Fitting an antibody to the loops of a bacterial cytochrome

A surface made mostly of loops poses an awkward chemical problem. Exposed backbone needs hydrogen-bond partners, leucine and proline offer small greasy patches, and acidic and basic side chains lie close together. Our target, a C-type cytochrome from Hufsiella ginkgonis, presented all three features to an antibody Fv. Every structure and binding effect described here was predicted, and none was measured.

The target sequence was: MTAVYSSCQDSSQLNYAWYYANGKQLYEQHCQNCHNADGSGLGALIPPLTDTVFMKERSGSLPCLVRDGVKGKMIVGGKPFDGEMPGNNKLADIDIAAVLTYVTNSFGNKQGIYETKRVGACVGVR

The starting antibody was: VH: QVQLQHSGGGLEQPGGSLRISCAASGFTFSTSALSWVRQAPGKGLQWVSTISGSGREIHYADSVRGRFTVSRDTSKNMVYLQMNSLRVEDTALYYCVKRHAGGDFWGQGTLVTVSS VL: DIQMTQSPATLSVSPGETVTLSCRASQSVGGSAAWYRHKAGQAPMILVSGGSNRASGAPARFSGSGYGTEFTLTITSLQSEDFAVYYCLQYDDFPFTFGQGTKVEVK

Numbering runs sequentially along each chain. Antibody residues carry VH or VL, and the rest belong to the target. Each trial was compared with the parent, the best design up to that point.

The first trial changed VL aspartate 92 to tryptophan. This CDR-L3 aspartate formed a salt bridge and a backbone hydrogen bond with Lys79. The modelled interface deteriorated, so the mutation was dropped. No reliable pose emerged, but giving up the charge pair may have contributed.

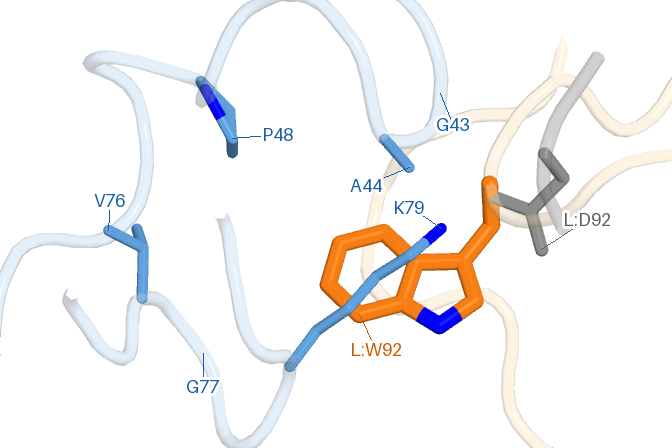
VL aspartate 92 to tryptophan near target Ala44 and Lys79, with the old side chain gray, the new one orange and the target blue. Each close-up shows one of several predicted models, with close polar atoms joined by dashes; the text counts only contacts that most of the models share.

Trial 2 changed VH serine 54 to aspartate and VH arginine 56 to aspartate, both in CDR-H2. The serine rested against Glu84, while the arginine paired with Asp82 and hydrogen-bonded to the Lys71 backbone. The result was a large predicted loss, and the parent stayed. The variant could not be placed confidently; two new carboxylates facing an acidic loop probably met repulsion.

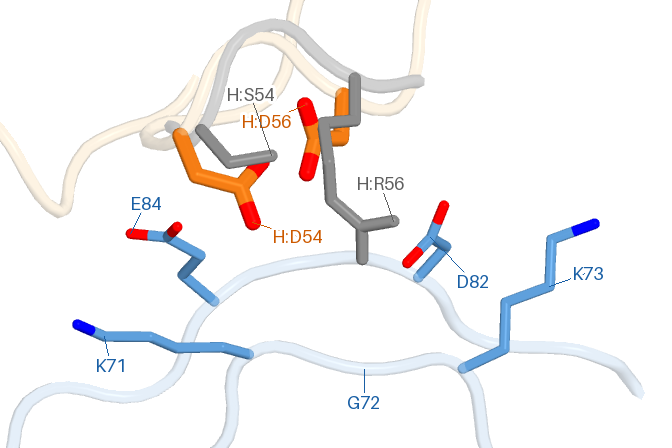
VH serine 54 to aspartate and arginine 56 to aspartate, overlaid on the parent pose near Lys71, Asp82 and Glu84.

Trial 3 combined VH alanine 101 to glutamine with VL tyrosine 91 to tryptophan. The alanine, in CDR-H3, touched Cys34 and Asn36, and the tyrosine lay against Leu42 and Gly43. They also made backbone hydrogen bonds to Asn33 and Ala44, respectively. The predicted effect was strongly negative, and both were discarded. With no dependable pose, crowding by either larger side chain was only a guess.

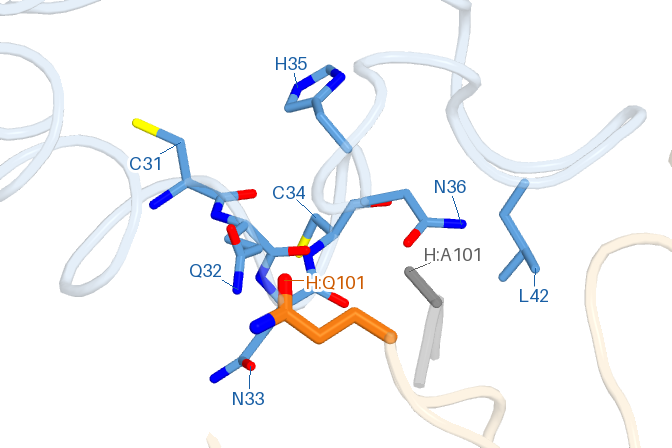
VH alanine 101 to glutamine, overlaid on the parent pose near Asn33, Cys34 and Asn36.

In trial 4 came VL phenylalanine 94 to tryptophan and VL phenylalanine 96 to isoleucine. Both rings contacted Ala44, and the second also reached Leu45. The modelled interface deteriorated sharply, and neither was kept. The binding geometry was uncertain, but the new side chains were still hydrophobic, which suggested that shape mattered at this patch.

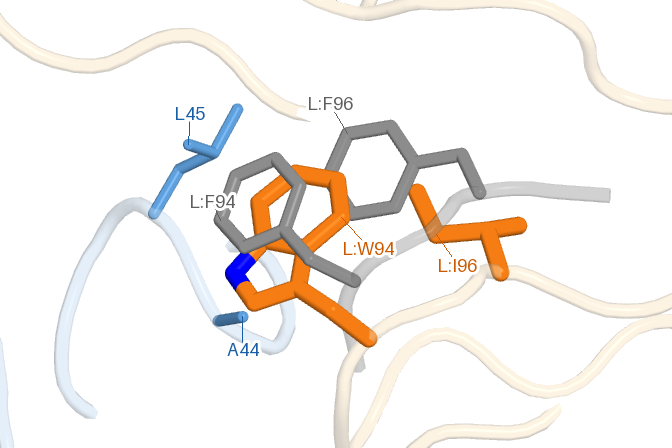
VL phenylalanine 94 to tryptophan and phenylalanine 96 to isoleucine beside Ala44 and Leu45.

Trial 5 changed only VL phenylalanine 94 to tyrosine, adding a hydroxyl to the ring that touched Ala44. A predicted loss followed, leaving the parent in place. There was no trustworthy pose from which to explain it.

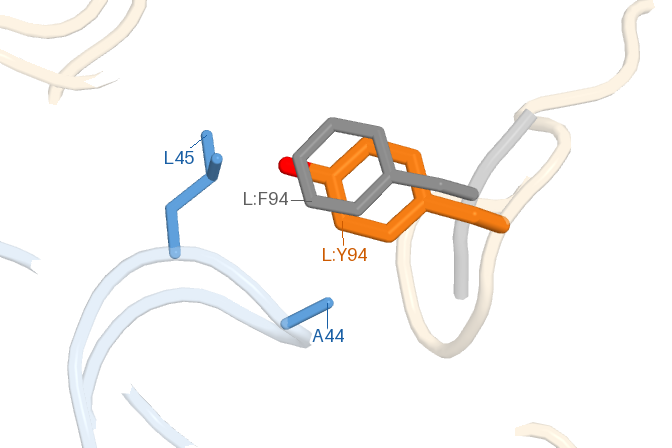
VL phenylalanine 94 to tyrosine beside Ala44 and Leu45.

Trial 6 paired VH serine 54 to leucine with VH glutamate 57 to threonine. The serine touched Glu84, and the glutamate hydrogen-bonded to the backbone of Asp82 while sitting close to its negative charge. The modelled interface improved, and this became the parent. Leucine kept the Glu84 contact and threonine the hydrogen bond, although VH Arg56 lost its salt bridge. Relief of charge repulsion was a plausible reason, but the mutations were not tested separately.

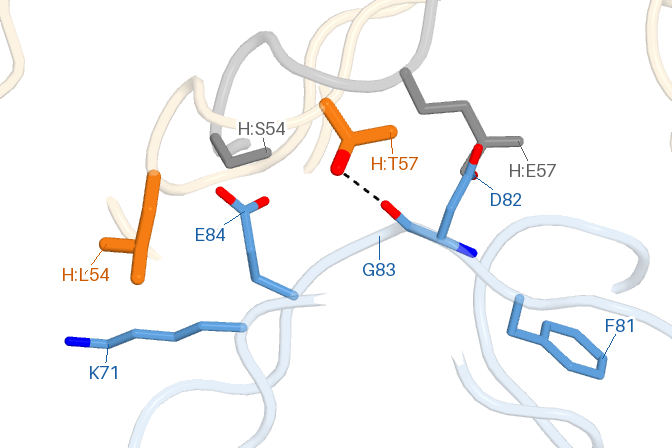
VH serine 54 to leucine and glutamate 57 to threonine near Asp82 and Glu84.

Trial 7 brought VH glycine 55 to aspartate and VH alanine 101 to glutamate. The glycine grazed Glu84, while the alanine touched Asn36 and held its backbone bond to Asn33. The predicted loss was large, and both were set aside. No pose was convincing. Another acid near Glu84, or a long polar side chain at VH 101, could have been responsible.

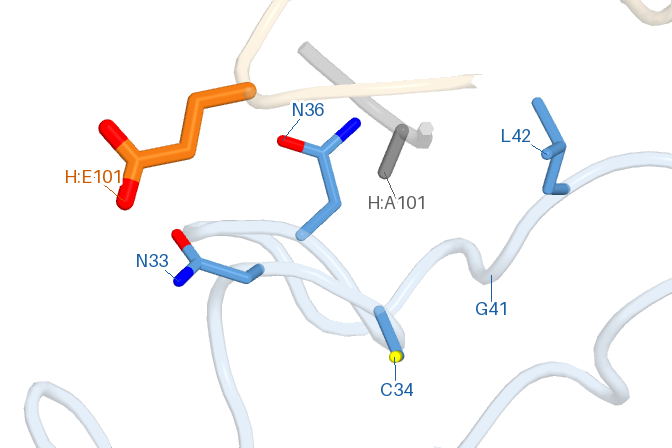
VH alanine 101 to glutamate, overlaid on the parent pose near Asn33, Asn36 and Leu42.

Trial 8 changed VH histidine 100 to serine and VH alanine 101 to valine. The histidine only brushed Asn33 and Leu42, and the alanine contacted Asn33 and Asn36. Here the predicted effect was positive, and both were carried forward. Serine remained marginal, while valine packed against Asn36 and Leu42 without the old backbone bond. A compact hydrophobic group may have suited Leu42 better than glutamine or glutamate, though the serine could also have helped.

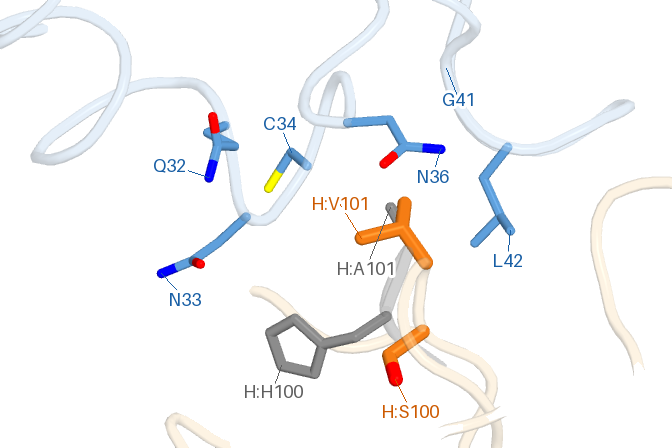
VH histidine 100 to serine and alanine 101 to valine near Asn33, Asn36 and Leu42.

Trial 9 was VH arginine 99 to lysine, at a position then in faint contact with Leu42 and Leu45. It gave a predicted gain and was adopted. Lysine made equally little contact, but the backbones of VH Gly53 and VH Leu54 gained hydrogen bonds to Glu84, and VL Phe94 lost contact with Leu45. The local contacts did not explain the gain; the antibody may have settled differently.

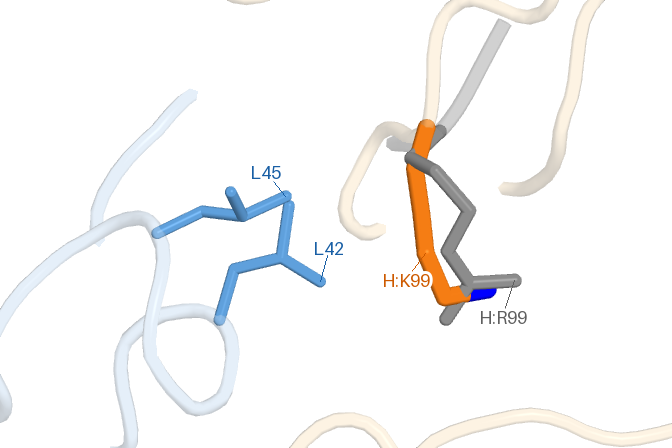
VH arginine 99 to lysine beside Leu42 and Leu45.

Trial 10 changed VH leucine 54 to asparagine. The leucine packed against Glu84 and bonded to it through its backbone. The predicted effect was neutral, so leucine stayed. Asparagine preserved the packing. Hydrogen bonds from VH 52, 53 and 54 to Glu84 disappeared, while VH Thr57 exchanged packing on Asp82 for a hydrogen bond. The position apparently did not require a hydrophobic side chain.

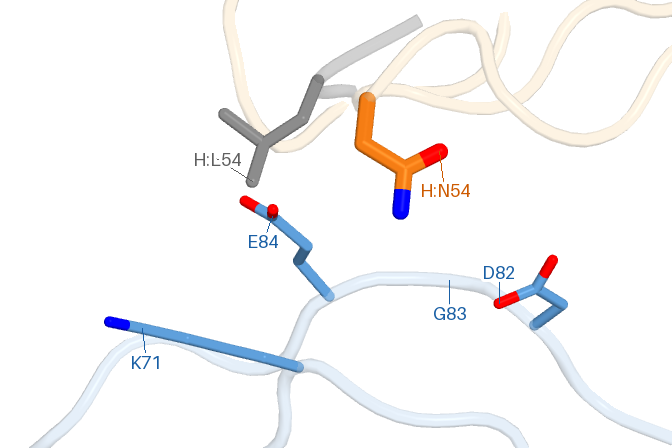
VH leucine 54 to asparagine near Lys71, Asp82 and Glu84.

Trial 11 changed VH glycine 55 to glutamate, again at the fringe of Glu84. The modelled interface deteriorated, and glycine was retained. Glutamate found no stable partner, and VH 52, 53 and 54 lost their hydrogen bonds to Glu84. Since trial 10 had shed those bonds without a predicted penalty, the added charge or the loss of glycine's flexibility seemed likelier causes.

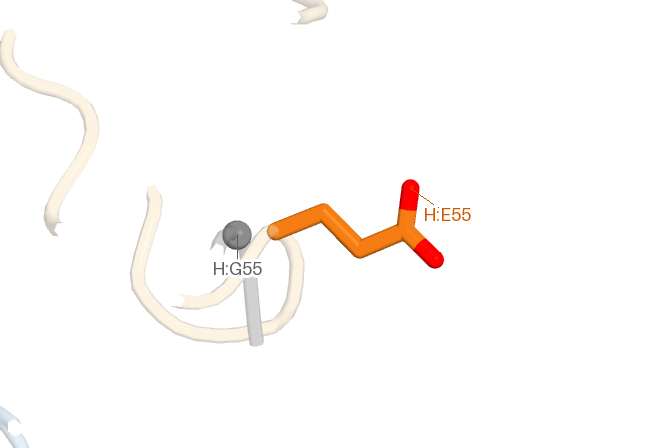
VH glycine 55 to glutamate, with no target residue close enough to be drawn.

Trial 12 introduced VH threonine 31 to tryptophan and VH serine 52 to tyrosine. The threonine, in CDR-H1, touched Pro86, and the serine hydrogen-bonded to Glu84. A predicted gain made this the new parent. Tryptophan covered Glu84 and Pro86, while tyrosine packed against Phe81 and Asp82 and bonded to the Ala44 backbone. VH Leu54 reached Lys71 and VH Thr57 bonded to Asp82, though two backbone bonds to Glu84 were lost. Together, the broad rings probably buried more of the loop surface.

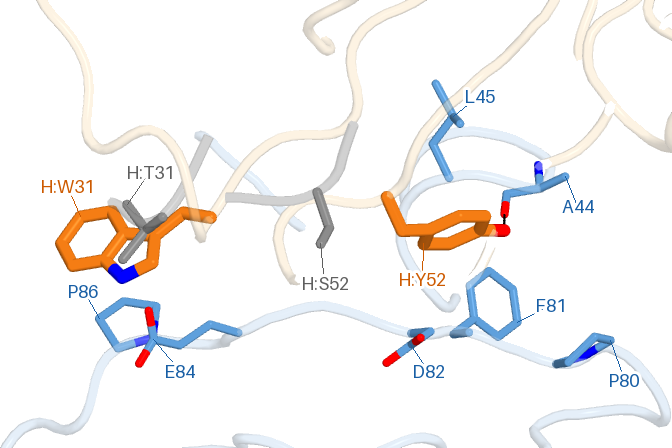
VH threonine 31 to tryptophan and serine 52 to tyrosine near Ala44, Phe81, Glu84 and Pro86.

Trial 13 combined VH glycine 53 to proline with VL aspartate 92 to tryptophan. The glycine scarcely reached Asp82, and the aspartate still paired with Lys79. The modelled interface was about as good as before, and the parent stood. Proline packed against Pro86, and VH Tyr52 shifted from Asp82 toward Glu84 and Leu45. Tryptophan lay against Lys79, keeping the backbone bond without the salt bridge. The new packing may have offset the cost suggested by trial 1.

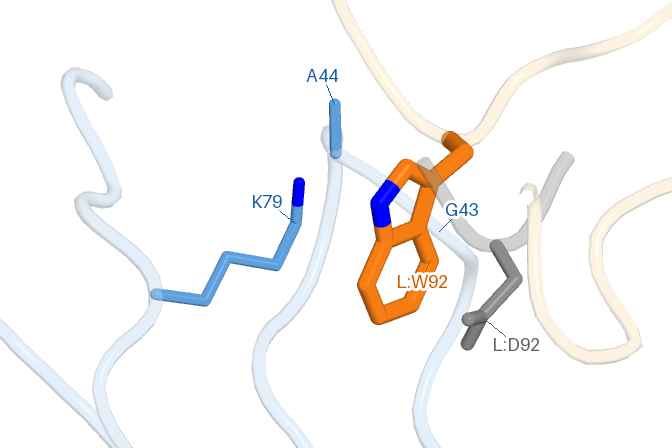
VL aspartate 92 to tryptophan near Gly43, Ala44 and Lys79.

Trial 14 made three mutations: VH glycine 53 to proline, VH lysine 99 to phenylalanine and VL phenylalanine 94 to tyrosine. The glycine skimmed Asp82, the lysine now packed against Leu42 and Leu45, and the phenylalanine touched Ala44. The modelled interface improved, and all three were kept. Proline again met Pro86, VH Phe99 only grazed the leucines, and VL Tyr94 maintained the Ala44 contact. VH Trp31 reached Asn88, and CDR-H2 traded contacts with Asp82 and Ala44 for more with Glu84. That reseating may have helped, but no single mutation could be credited, especially as VL Tyr94 alone had brought a predicted loss.

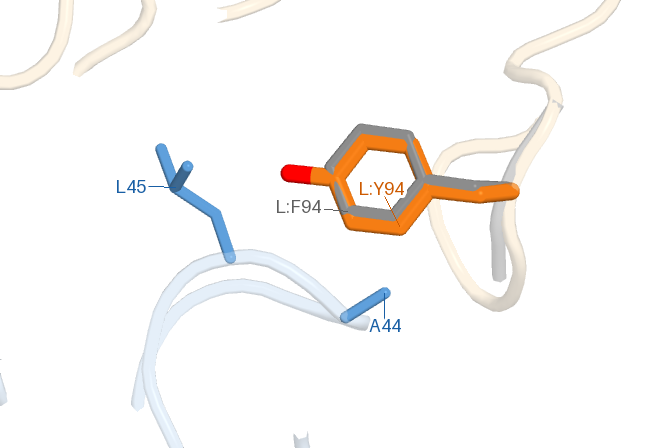
VL phenylalanine 94 to tyrosine beside Ala44 and Leu45, with the earlier antibody overlaid on the new pose.

Trial 15 changed VH threonine 57 to histidine, VH phenylalanine 99 to isoleucine and VL aspartate 92 to glutamate. The threonine lay along Asp82 to Glu84 and hydrogen-bonded to Glu84, the phenylalanine grazed the two leucines, and the aspartate paired with Lys79. The predicted effect was strongly negative, and all three were rejected. Yet histidine kept the threonine's contacts and added Lys71, isoleucine packed against Leu45, and glutamate preserved the salt bridge. VH His59 lost its packing on Asp82, but other contacts appeared, so the contacts left this result unexplained.

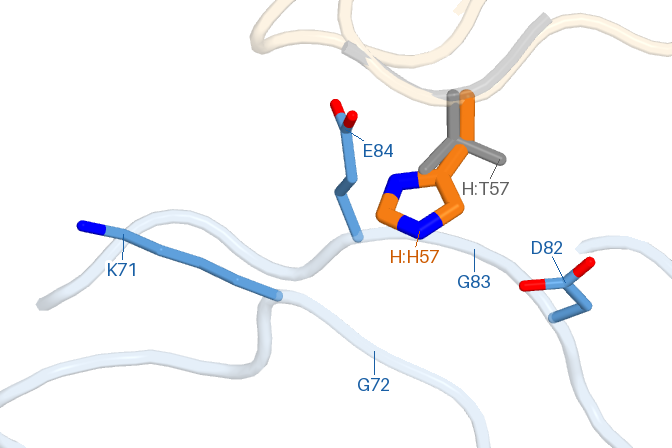
VH threonine 57 to histidine near Lys71, Asp82, Gly83 and Glu84.

The best design was therefore that of trial 14, with a confidently modelled interface and a large predicted gain over the start. It carried VH Trp31, Tyr52, Pro53, Leu54, Thr57, Phe99, Ser100 and Val101, together with VL Tyr94.

Its sequence was: VH: QVQLQHSGGGLEQPGGSLRISCAASGFTFSWSALSWVRQAPGKGLQWVSTIYPLGRTIHYADSVRGRFTVSRDTSKNMVYLQMNSLRVEDTALYYCVKFSVGGDFWGQGTLVTVSS VL: DIQMTQSPATLSVSPGETVTLSCRASQSVGGSAAWYRHKAGQAPMILVSGGSNRASGAPARFSGSGYGTEFTLTITSLQSEDFAVYYCLQYDDYPFTFGQGTKVEVK

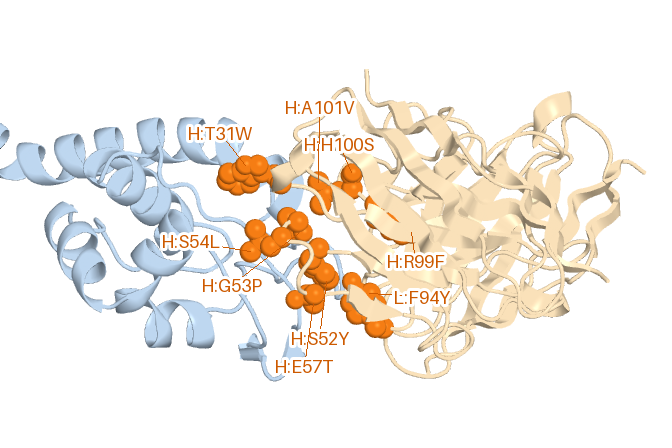
The final complex, with the target pale blue, the antibody pale orange and the mutated side chains as orange spheres.

For this target, the predictions favored a CDR-H2 that wrapped Asp82 to Glu84, offering backbone hydrogen bonds from VH 54 to 57, with glycine at 55 and a small, neutral threonine at 57. They favored rings nearby, in combination: VH Trp31 over Pro86 to Asn88, VH Pro53 against Pro86, and VH Tyr52 between Leu45 and Glu84. Around Leu42 and Ala44, they favored compact VH Val101 and aromatics at VL 91, 94 and 96, with VL Asp92 facing Lys79. They argued against added acids in CDR-H2 and, less certainly because those mutations came in pairs, against long polar side chains at VH 101 and tryptophan at VL 91 or 94.